The target is the CinA C-terminal domain-containing protein from Protochlamydia, possibly a single domain of it.

Target sequence: MSDTLVKNIQSAFIEKGWTLSLAESCTGGALAARLTSMPGCSNYFLGSIVAYSNEVKVKLLGIDESILNEYGAISEPIASQMAQEVLRLTGSDYSLAVSGIAGPGGGTASKPIGTICAALARRQELPLVWTFQLEGSREAIIAQAAEALLNRLWLSIRNYK

Starting binder sequence: DDEEMTPKEAEKFLKKAFKKISKLAKKRIGKNTRGLIAVFRYFVQKARNRLGKRLEKELYKEVRKAKPFKKMKKGEKKVIKTIKSYE

Backbone model:
Amino acid sequence: MSDTLVKNIQSAFIEKGWTLSLAESCTGGALAARLTSMPGCSNYFLGSIVAYSNEVKVKLLGIDESILNEYGAISEPIASQMAQEVLRLTGSDYSLAVSGIAGPGGGTASKPIGTICAALARRQELPLVWTFQLEGSREAIIAQAAEALLNRLWLSIRNYK
Amino acid sequence: DDEEMTPKEAEKFLKKAFKKISKLAKKRIGKNTRGLIAVFRYFVQKARNRLGKRLEKELYKEVRKAKPFKKMKKGEKKVIKTIKSYE
Repeated sequence: MSDTLVKNIQSAFIEKGWTLSLAESCTGGALAARLTSMPGCSNYFLGSIVAYSNEVKVKLLGIDESILNEYGAISEPIASQMAQEVLRLTGSDYSLAVSGIAGPGGGTASKPIGTICAALARRQELPLVWTFQLEGSREAIIAQAAEALLNRLWLSIRNYK
Repeated sequence: DDEEMTPKEAEKFLKKAFKKISKLAKKRIGKNTRGLIAVFRYFVQKARNRLGKRLEKELYKEVRKAKPFKKMKKGEKKVIKTIKSYE
């Protein structure tokens, strides 16, 4: 295994006794798969909810339907709620959430293909939220989204005391 | 897109967010407000970051203790209480 970013995250989580959960949409499980490709992930990784449809976001994650209708699934408010809801449902110490438009269709003028909304939540803290504009094929956008989320998590925890 | 904002601009921004969230809450009287509170807190955090961008990096921790941030924290608690009253 040569995934240095995942190795660093895993080592830090295990050392601190922290747990991680995910709420995925456009990545379809790619973020979880990247974590589980490294042996020992069960020591910190609790799981991922792939809430691909709006219905699953409402029914399984508990995303507020009126807010989902108001802001749309690809939005910072919804990514923030996805992270908070999976954190609450799993009881993890940290969570990551991601939604967006991997393409080749689905883009709009205001949210072009490659628009990725992401959030990082930690117990009892306000979520950190980002919007990325990524480029490339559907597969490239999904891979870059996973990398961006893990990098933001690592930057958040690497200097934690 | 997260341009800096003054304390007065931050207050305006949060009043607008509160009005919108309150309208949604009133359409759902008796229903769980967890999601509405979460979205309002997202807007509070966005305002805090933009207010902080106006100030120097070294003063960021001191600014969090400053009067505008303390007022924002008090207002946030009051708004969340009001949103919950529609549960």

All structures and binding outcomes described here come from computation, and none has been measured.

The first mutant makes two edits in the binder's first helix, Leu24Pro and Arg28Lys. Leu24 only grazes the target's Ser66 and Ile67, while Arg28 forms a salt bridge with target Asp64. Predicted affinity falls, so the starting binder remains the parent sequence, on which further edits are made. The mutant cannot be placed reliably on the target. Proline may disrupt the helix, and lysine may not reproduce arginine's reach, but the two effects cannot be separated.

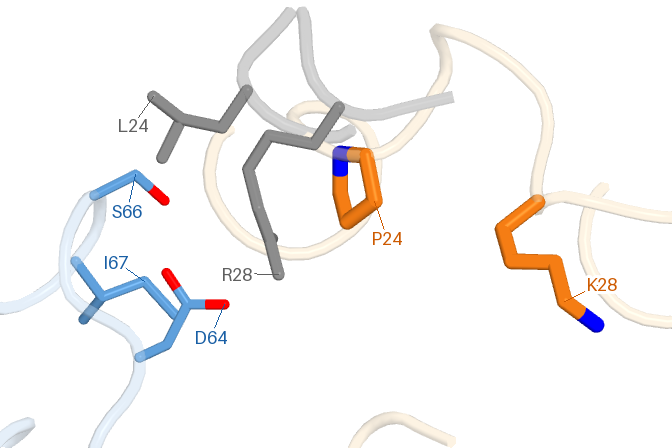
Leu24Pro and Arg28Lys are laid onto the parent's pose, with old side chains in gray, new ones in orange, and target Asp64, Ser66 and Ile67 in blue. Here and below, any dashes link polar atoms that lie close in one sampled model; only those that persist from model to model count as bonds in the text.

Gly35Gln adds a side chain in the binder's second helix, where the glycine makes a backbone hydrogen bond to target Gln81. The edit is predicted to weaken binding and is dropped. No dependable bound structure emerges, though glutamine could plausibly crowd a spot where the helix runs close to the target.

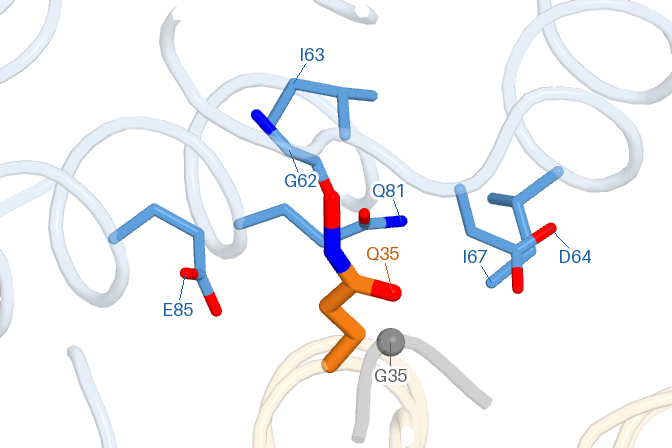
Gly35Gln is shown near target Asp64, Ile67, Gln81 and Glu85.

Leu36Arg and Tyr42His also lie in the second helix. Leu36 rests against target Ile67, and Tyr42 hydrogen-bonds to target Glu76 while lying against that residue, Pro77 and Val129. Predicted affinity falls, and neither edit is kept. The new contacts are uncertain. Arginine brings charge to a nonpolar contact and histidine is shorter than tyrosine, so either could be responsible.

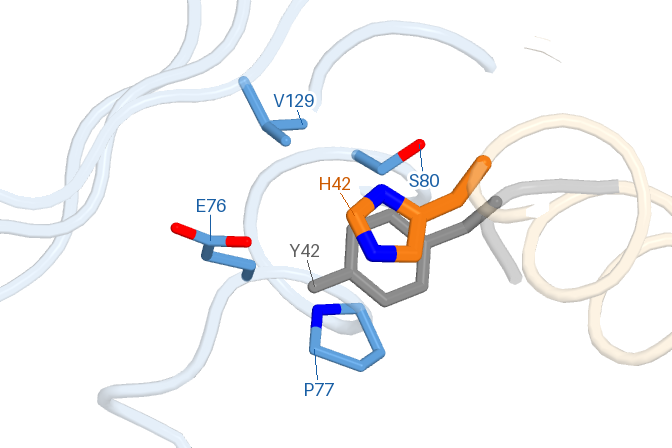
Tyr42His is shown with target Glu76, Pro77, Ser80 and Val129.

The next mutant pairs Arg34Asn with Leu36Met. In the second helix, Arg34 forms a salt bridge with target Glu85 and leans on target Arg88 despite their like charges, while Leu36 touches target Ile67. The pair is predicted to weaken binding, leaving the parent sequence unchanged. With no trustworthy complex to inspect, loss of the salt bridge is one possible cause and a poorer fit of the flexible methionine another.

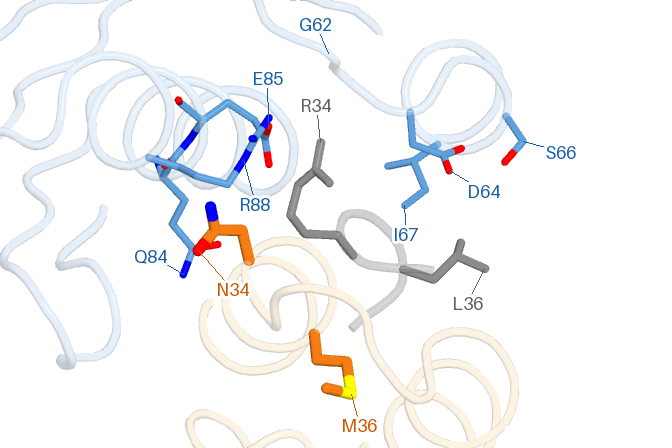
Arg34Asn and Leu36Met are overlaid on the parent's pose near target Ile67, Glu85 and Arg88.

Lys57Arg changes a residue in the binder's third helix that has no consistent contact with the target. Predicted affinity falls and the edit is set aside. The mutant's placement is again unresolved, and the contacts offer no explanation. Sensitivity to so mild a change suggests that the starting interface is marginal, which calls for caution in interpreting other losses from this parent.

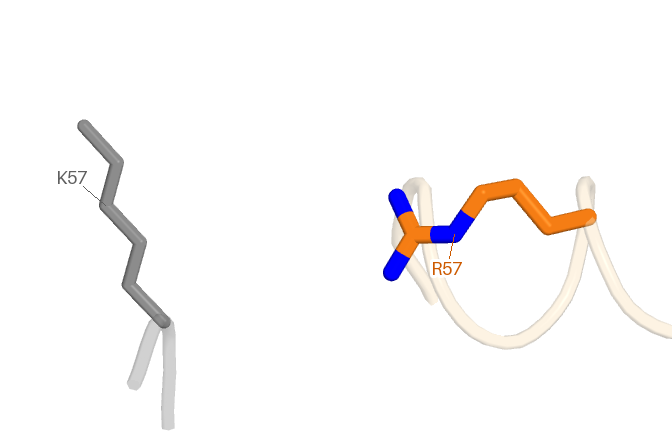
Lys57Arg is laid onto the parent's pose, with no target residue near enough to draw.

Arg28Trp and Gly35Leu replace the binder's salt-bridge partner for target Asp64 and the glycine whose backbone bonds to target Gln81. Together they are predicted to weaken binding, and both are discarded. No clear binding mode is found. Tryptophan cannot supply the charge, and leucine, like glutamine before it, may be too large for position 35.

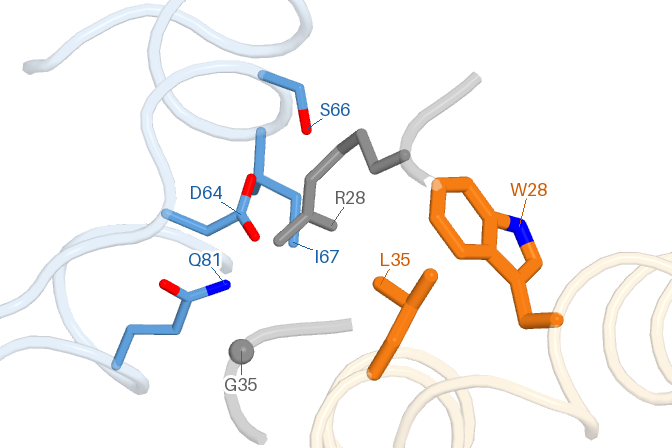
Arg28Trp and Gly35Leu are overlaid on the parent's pose beside target Asp64, Ser66, Ile67 and Gln81.

Arg28Thr alters only the arginine that pairs with target Asp64. Predicted affinity falls, so arginine stays. Although the mutant has no reliable pose, this single edit ties the loss to position 28. A short, neutral threonine probably gives up the attraction to the aspartate, and its branched side chain is also less suited to a helix.

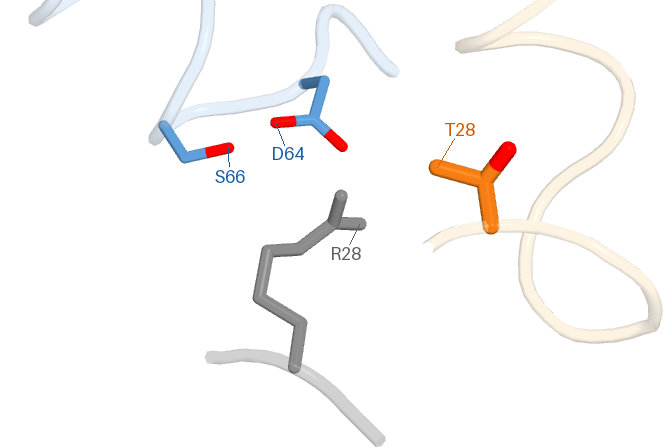
Arg28Thr is laid onto the parent's pose next to target Asp64 and Ser66.

Arg28Asn comes with Phe43Ile, in the second helix. The arginine bridges to target Asp64, and the phenylalanine lies against target Tyr71. These edits are predicted to weaken binding and are not carried forward. How the mutant would sit is unclear. Losing the aromatic contact may matter, and all the substitutions at binder position 28 are consistent with a preference for arginine's long, charged side chain.

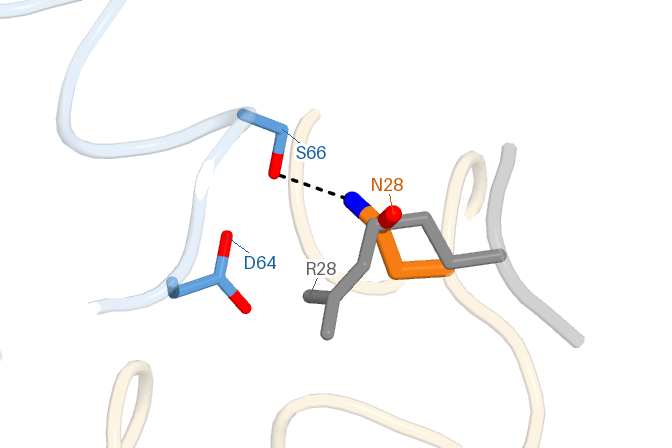
Arg28Asn is shown with target Asp64 and Ser66.

Arg34Glu and Arg41His replace two arginines of the second helix. Arg34 meets target Glu85 and Arg88, and Arg41 lies against target Leu126. Predicted affinity falls, and the parent sequence stands. The new contacts cannot be assigned, but glutamate could repel target Glu85, and histidine may cover the leucine less well.

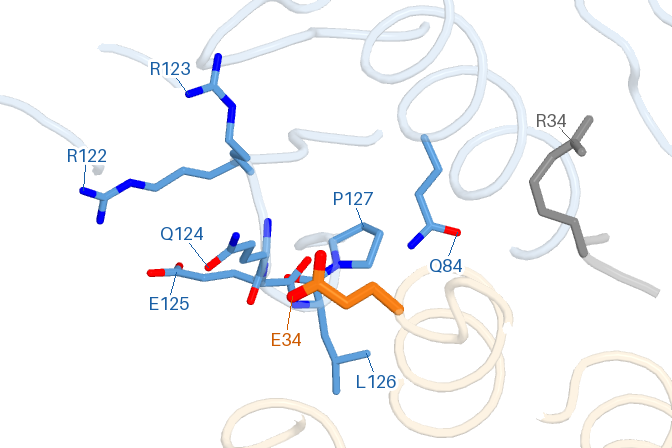
Arg34Glu is overlaid on the parent's pose in a view that includes target Gln84, Glu125, Leu126 and Pro127.

Ile29Gly changes a binder loop residue with no lasting target contact, and Ala38Tyr changes a second-helix residue that just brushes target Gln81 and Gln84. Predicted affinity rises, and this mutant becomes the parent sequence. Tyr38 lies against target Gln84 and Glu85 and makes a backbone hydrogen bond to Gln84, while binder Tyr42 gains contact with target Ser80. Binder Gly35 loses its bond to target Gln81, and binder Val39 loses touch with target Tyr71 and Pro77. The new ring probably fills space along the target helix that alanine leaves empty, although the loop glycine may also contribute.

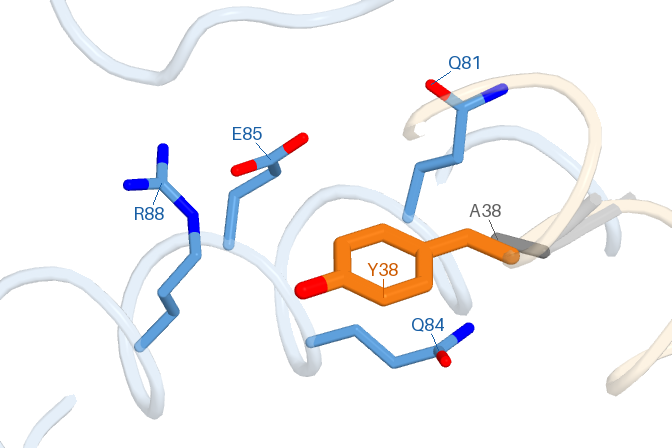
Ala38Tyr is shown with target Gln81, Gln84, Glu85 and Arg88.

Glu87Arg reverses the charge of the binder's C-terminal side chain, which has no regular partner on the target. Predicted affinity is essentially unchanged, and the edit is not adopted. Arginine finds no partner either, probably because this end of the chain lies away from the interface.

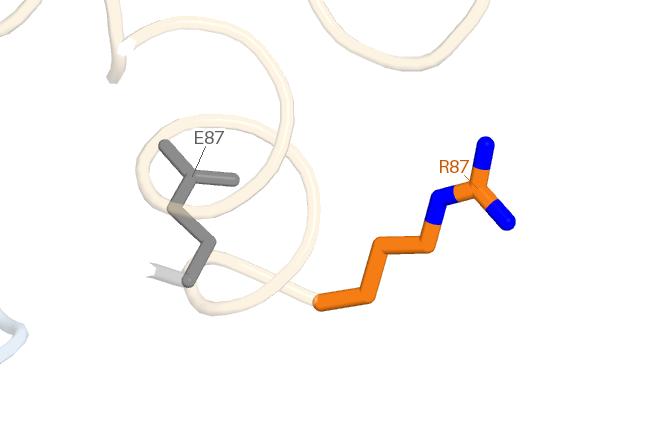
Glu87Arg is shown with the parent laid onto the mutant's pose and no target residue close enough to draw.

Lys20Leu and Leu36Ile are made together. Lys20, in the first helix, lies against target Glu70 and forms a salt bridge with it, and Leu36 contacts target Ile67. The combination is predicted to weaken binding and is dropped. Leu20 touches target Glu70 and Tyr71 without the charge pairing, and Ile36 only skims target Asp64 and Ile67. Binder Leu24 and Arg34 gain packing against target Ile67 and Glu85, respectively, while binder Val39 loses target Gln81. The added packing apparently does not make up for the missing salt bridge, the looser fit at position 36, or both.

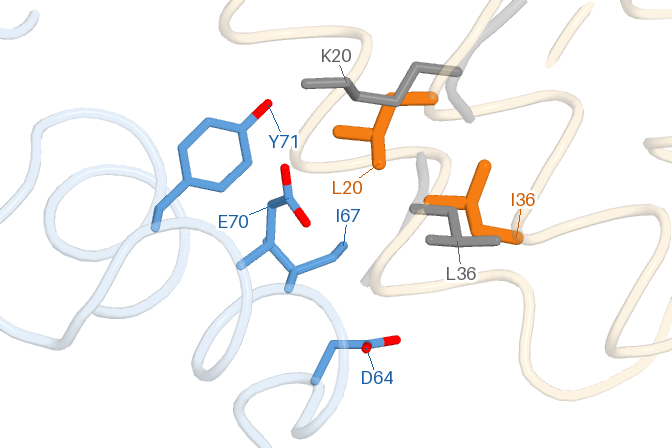
Lys20Leu and Leu36Ile are shown with target Asp64, Ile67, Glu70 and Tyr71.

Arg34Glu is now made alone, replacing the arginine that pairs with target Glu85 and rests on target Arg88. Predicted affinity falls sharply, and the parent sequence keeps its arginine. The mutant has no well-defined position on the target. An acidic residue might look like a good match for target Arg88, but the result suggests that pairing with Glu85 matters more, and glutamate would turn that attraction into repulsion.

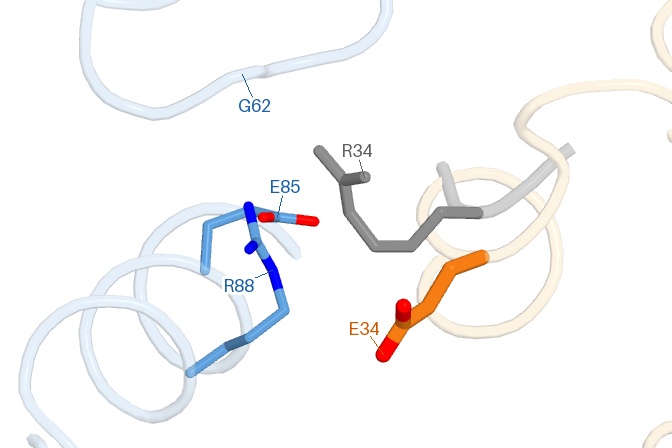
Arg34Glu is shown with target Gly62, Glu85 and Arg88.

Lys46Arg exchanges one positive residue for another in the second helix, where the parent's lysine forms a salt bridge with target Glu76. Predicted affinity stays about level, and lysine is retained. Arg46 makes no persistent target contact, which suggests that this salt bridge contributes little.

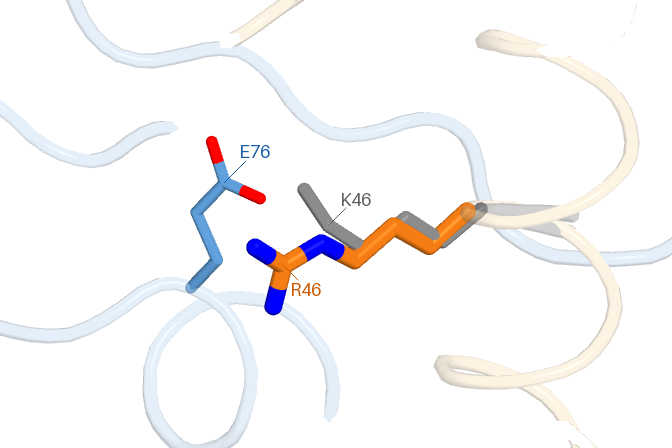
Lys46Arg is shown with target Glu76.

Tyr42Gln and Tyr86Asp replace two binder tyrosines. Tyr42 hydrogen-bonds to target Glu76 and sits against it, Pro77, Ser80 and Val129, whereas Tyr86, in the fourth helix, has no stable target contact. The pair is predicted to weaken binding greatly and is rejected. No convincing complex is modelled. Glutamine, like histidine earlier, probably cannot match tyrosine's broad ring and distant hydroxyl. Neither substitution is tested alone, however, and Asp86 could disturb the binder's own fold.

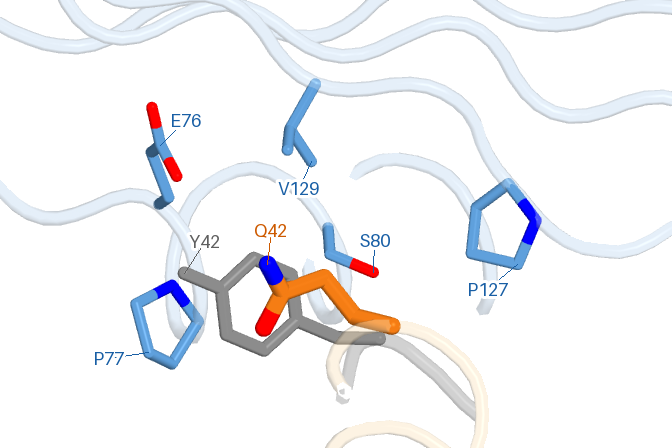
Tyr42Gln is shown with target Glu76, Pro77, Ser80, Pro127 and Val129.

Lys65Leu, in the third helix, and Pro68Thr, in a loop, change binder residues that have no sustained contact with the target. Predicted affinity rises sharply, and both edits enter the parent sequence. Leu65 now rests against target Gln124, while Thr68 has no steady partner. Binder Arg64 gains contact with target Glu125, and binder Phe43 with target Tyr71. Leucine may help the third helix settle against this target loop and widen the interface. Replacing the proline could also let the backbone adjust, so the gain belongs to the pair.

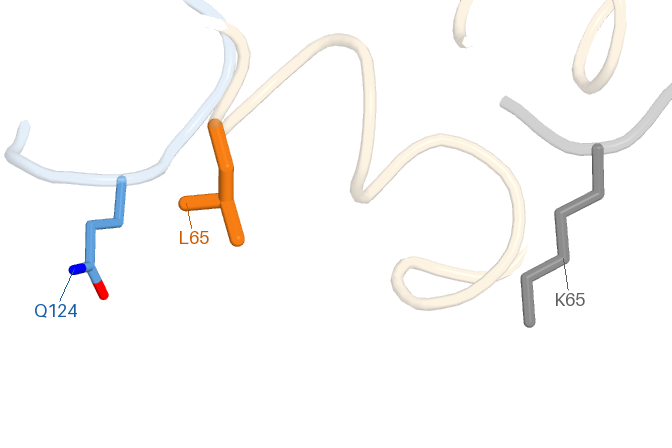
Lys65Leu is shown beside target Gln124, with the parent laid onto the mutant's pose.

Lys57Arg is tried again in the current parent sequence, where this third-helix lysine still lacks a consistent target contact. This time the edit is predicted to strengthen binding, and it is kept. Arg57 forms a salt bridge with target Glu125. Since the same edit lowers predicted affinity in the starting binder, the intervening edits have probably positioned the third helix so that arginine can reach the glutamate.

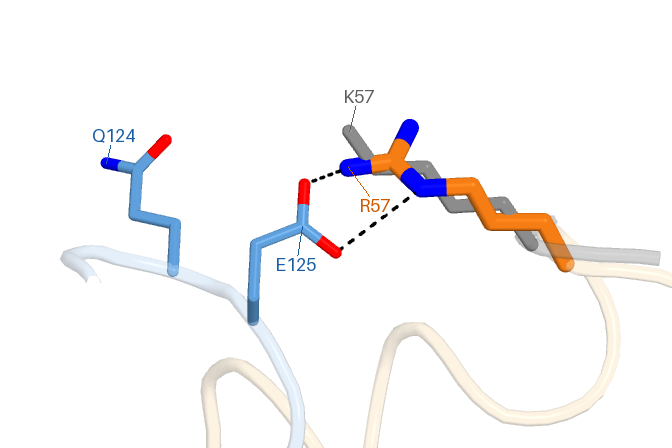
Lys57Arg is shown with target Gln124 and Glu125.

The best design overall carries Ile29Gly, Ala38Tyr, Lys57Arg, Lys65Leu and Pro68Thr. Its predicted affinity is far above that of the starting binder, and its interface is modelled with confidence.

Final binder sequence: DDEEMTPKEAEKFLKKAFKKISKLAKKRGGKNTRGLIYVFRYFVQKARNRLGKRLERELYKEVRLAKTFKKMKKGEKKVIKTIKSYE

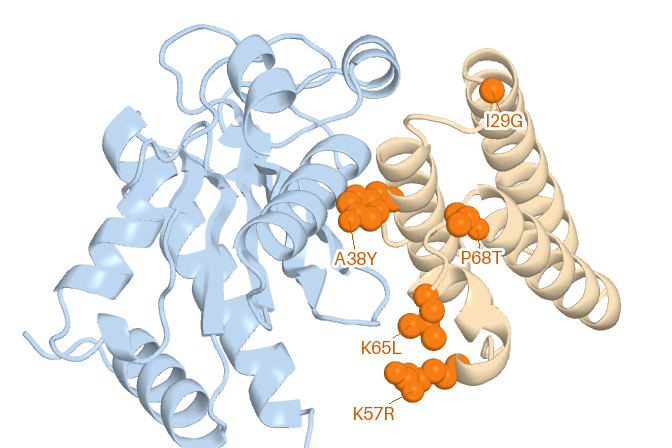
The whole final complex is shown with the target in pale blue, the binder in pale orange, and side chains that differ from the start as orange spheres.

Against this target, the predictions favor a binder whose second helix supplies aromatic and nonpolar packing. Binder Tyr42 covers target Glu76, Pro77, Ser80 and Val129, binder Tyr38 lies along target Gln84 and Glu85, and binder Leu36 and Val39 meet target Ile67. Around this center they favor long, positive side chains facing the target's acidic residues. Single edits support arginine at binder positions 28, 34 and 57, opposite target Asp64, Glu85 and Glu125, with Arg57 apparently useful only once the third helix is engaged. Binder Lys20, opposite target Glu70, fits the pattern on less direct evidence, while the salt bridge from binder Lys46 seems dispensable.

The predictions also favor extending the interface over the target loop from Gln124 to Pro127. There, binder Leu65 and Arg64 meet target Gln124, and binder Arg41, Val44, Gln45, Tyr60 and Arg64 gather around target Leu126. They argue most clearly against a negative charge at binder position 34, against replacing Arg28, and against a large side chain at position 35, at least in the starting binder. Judging from paired edits only, they also disfavor proline within the first helix, substitutes for Leu36, and smaller polar residues in place of Tyr42.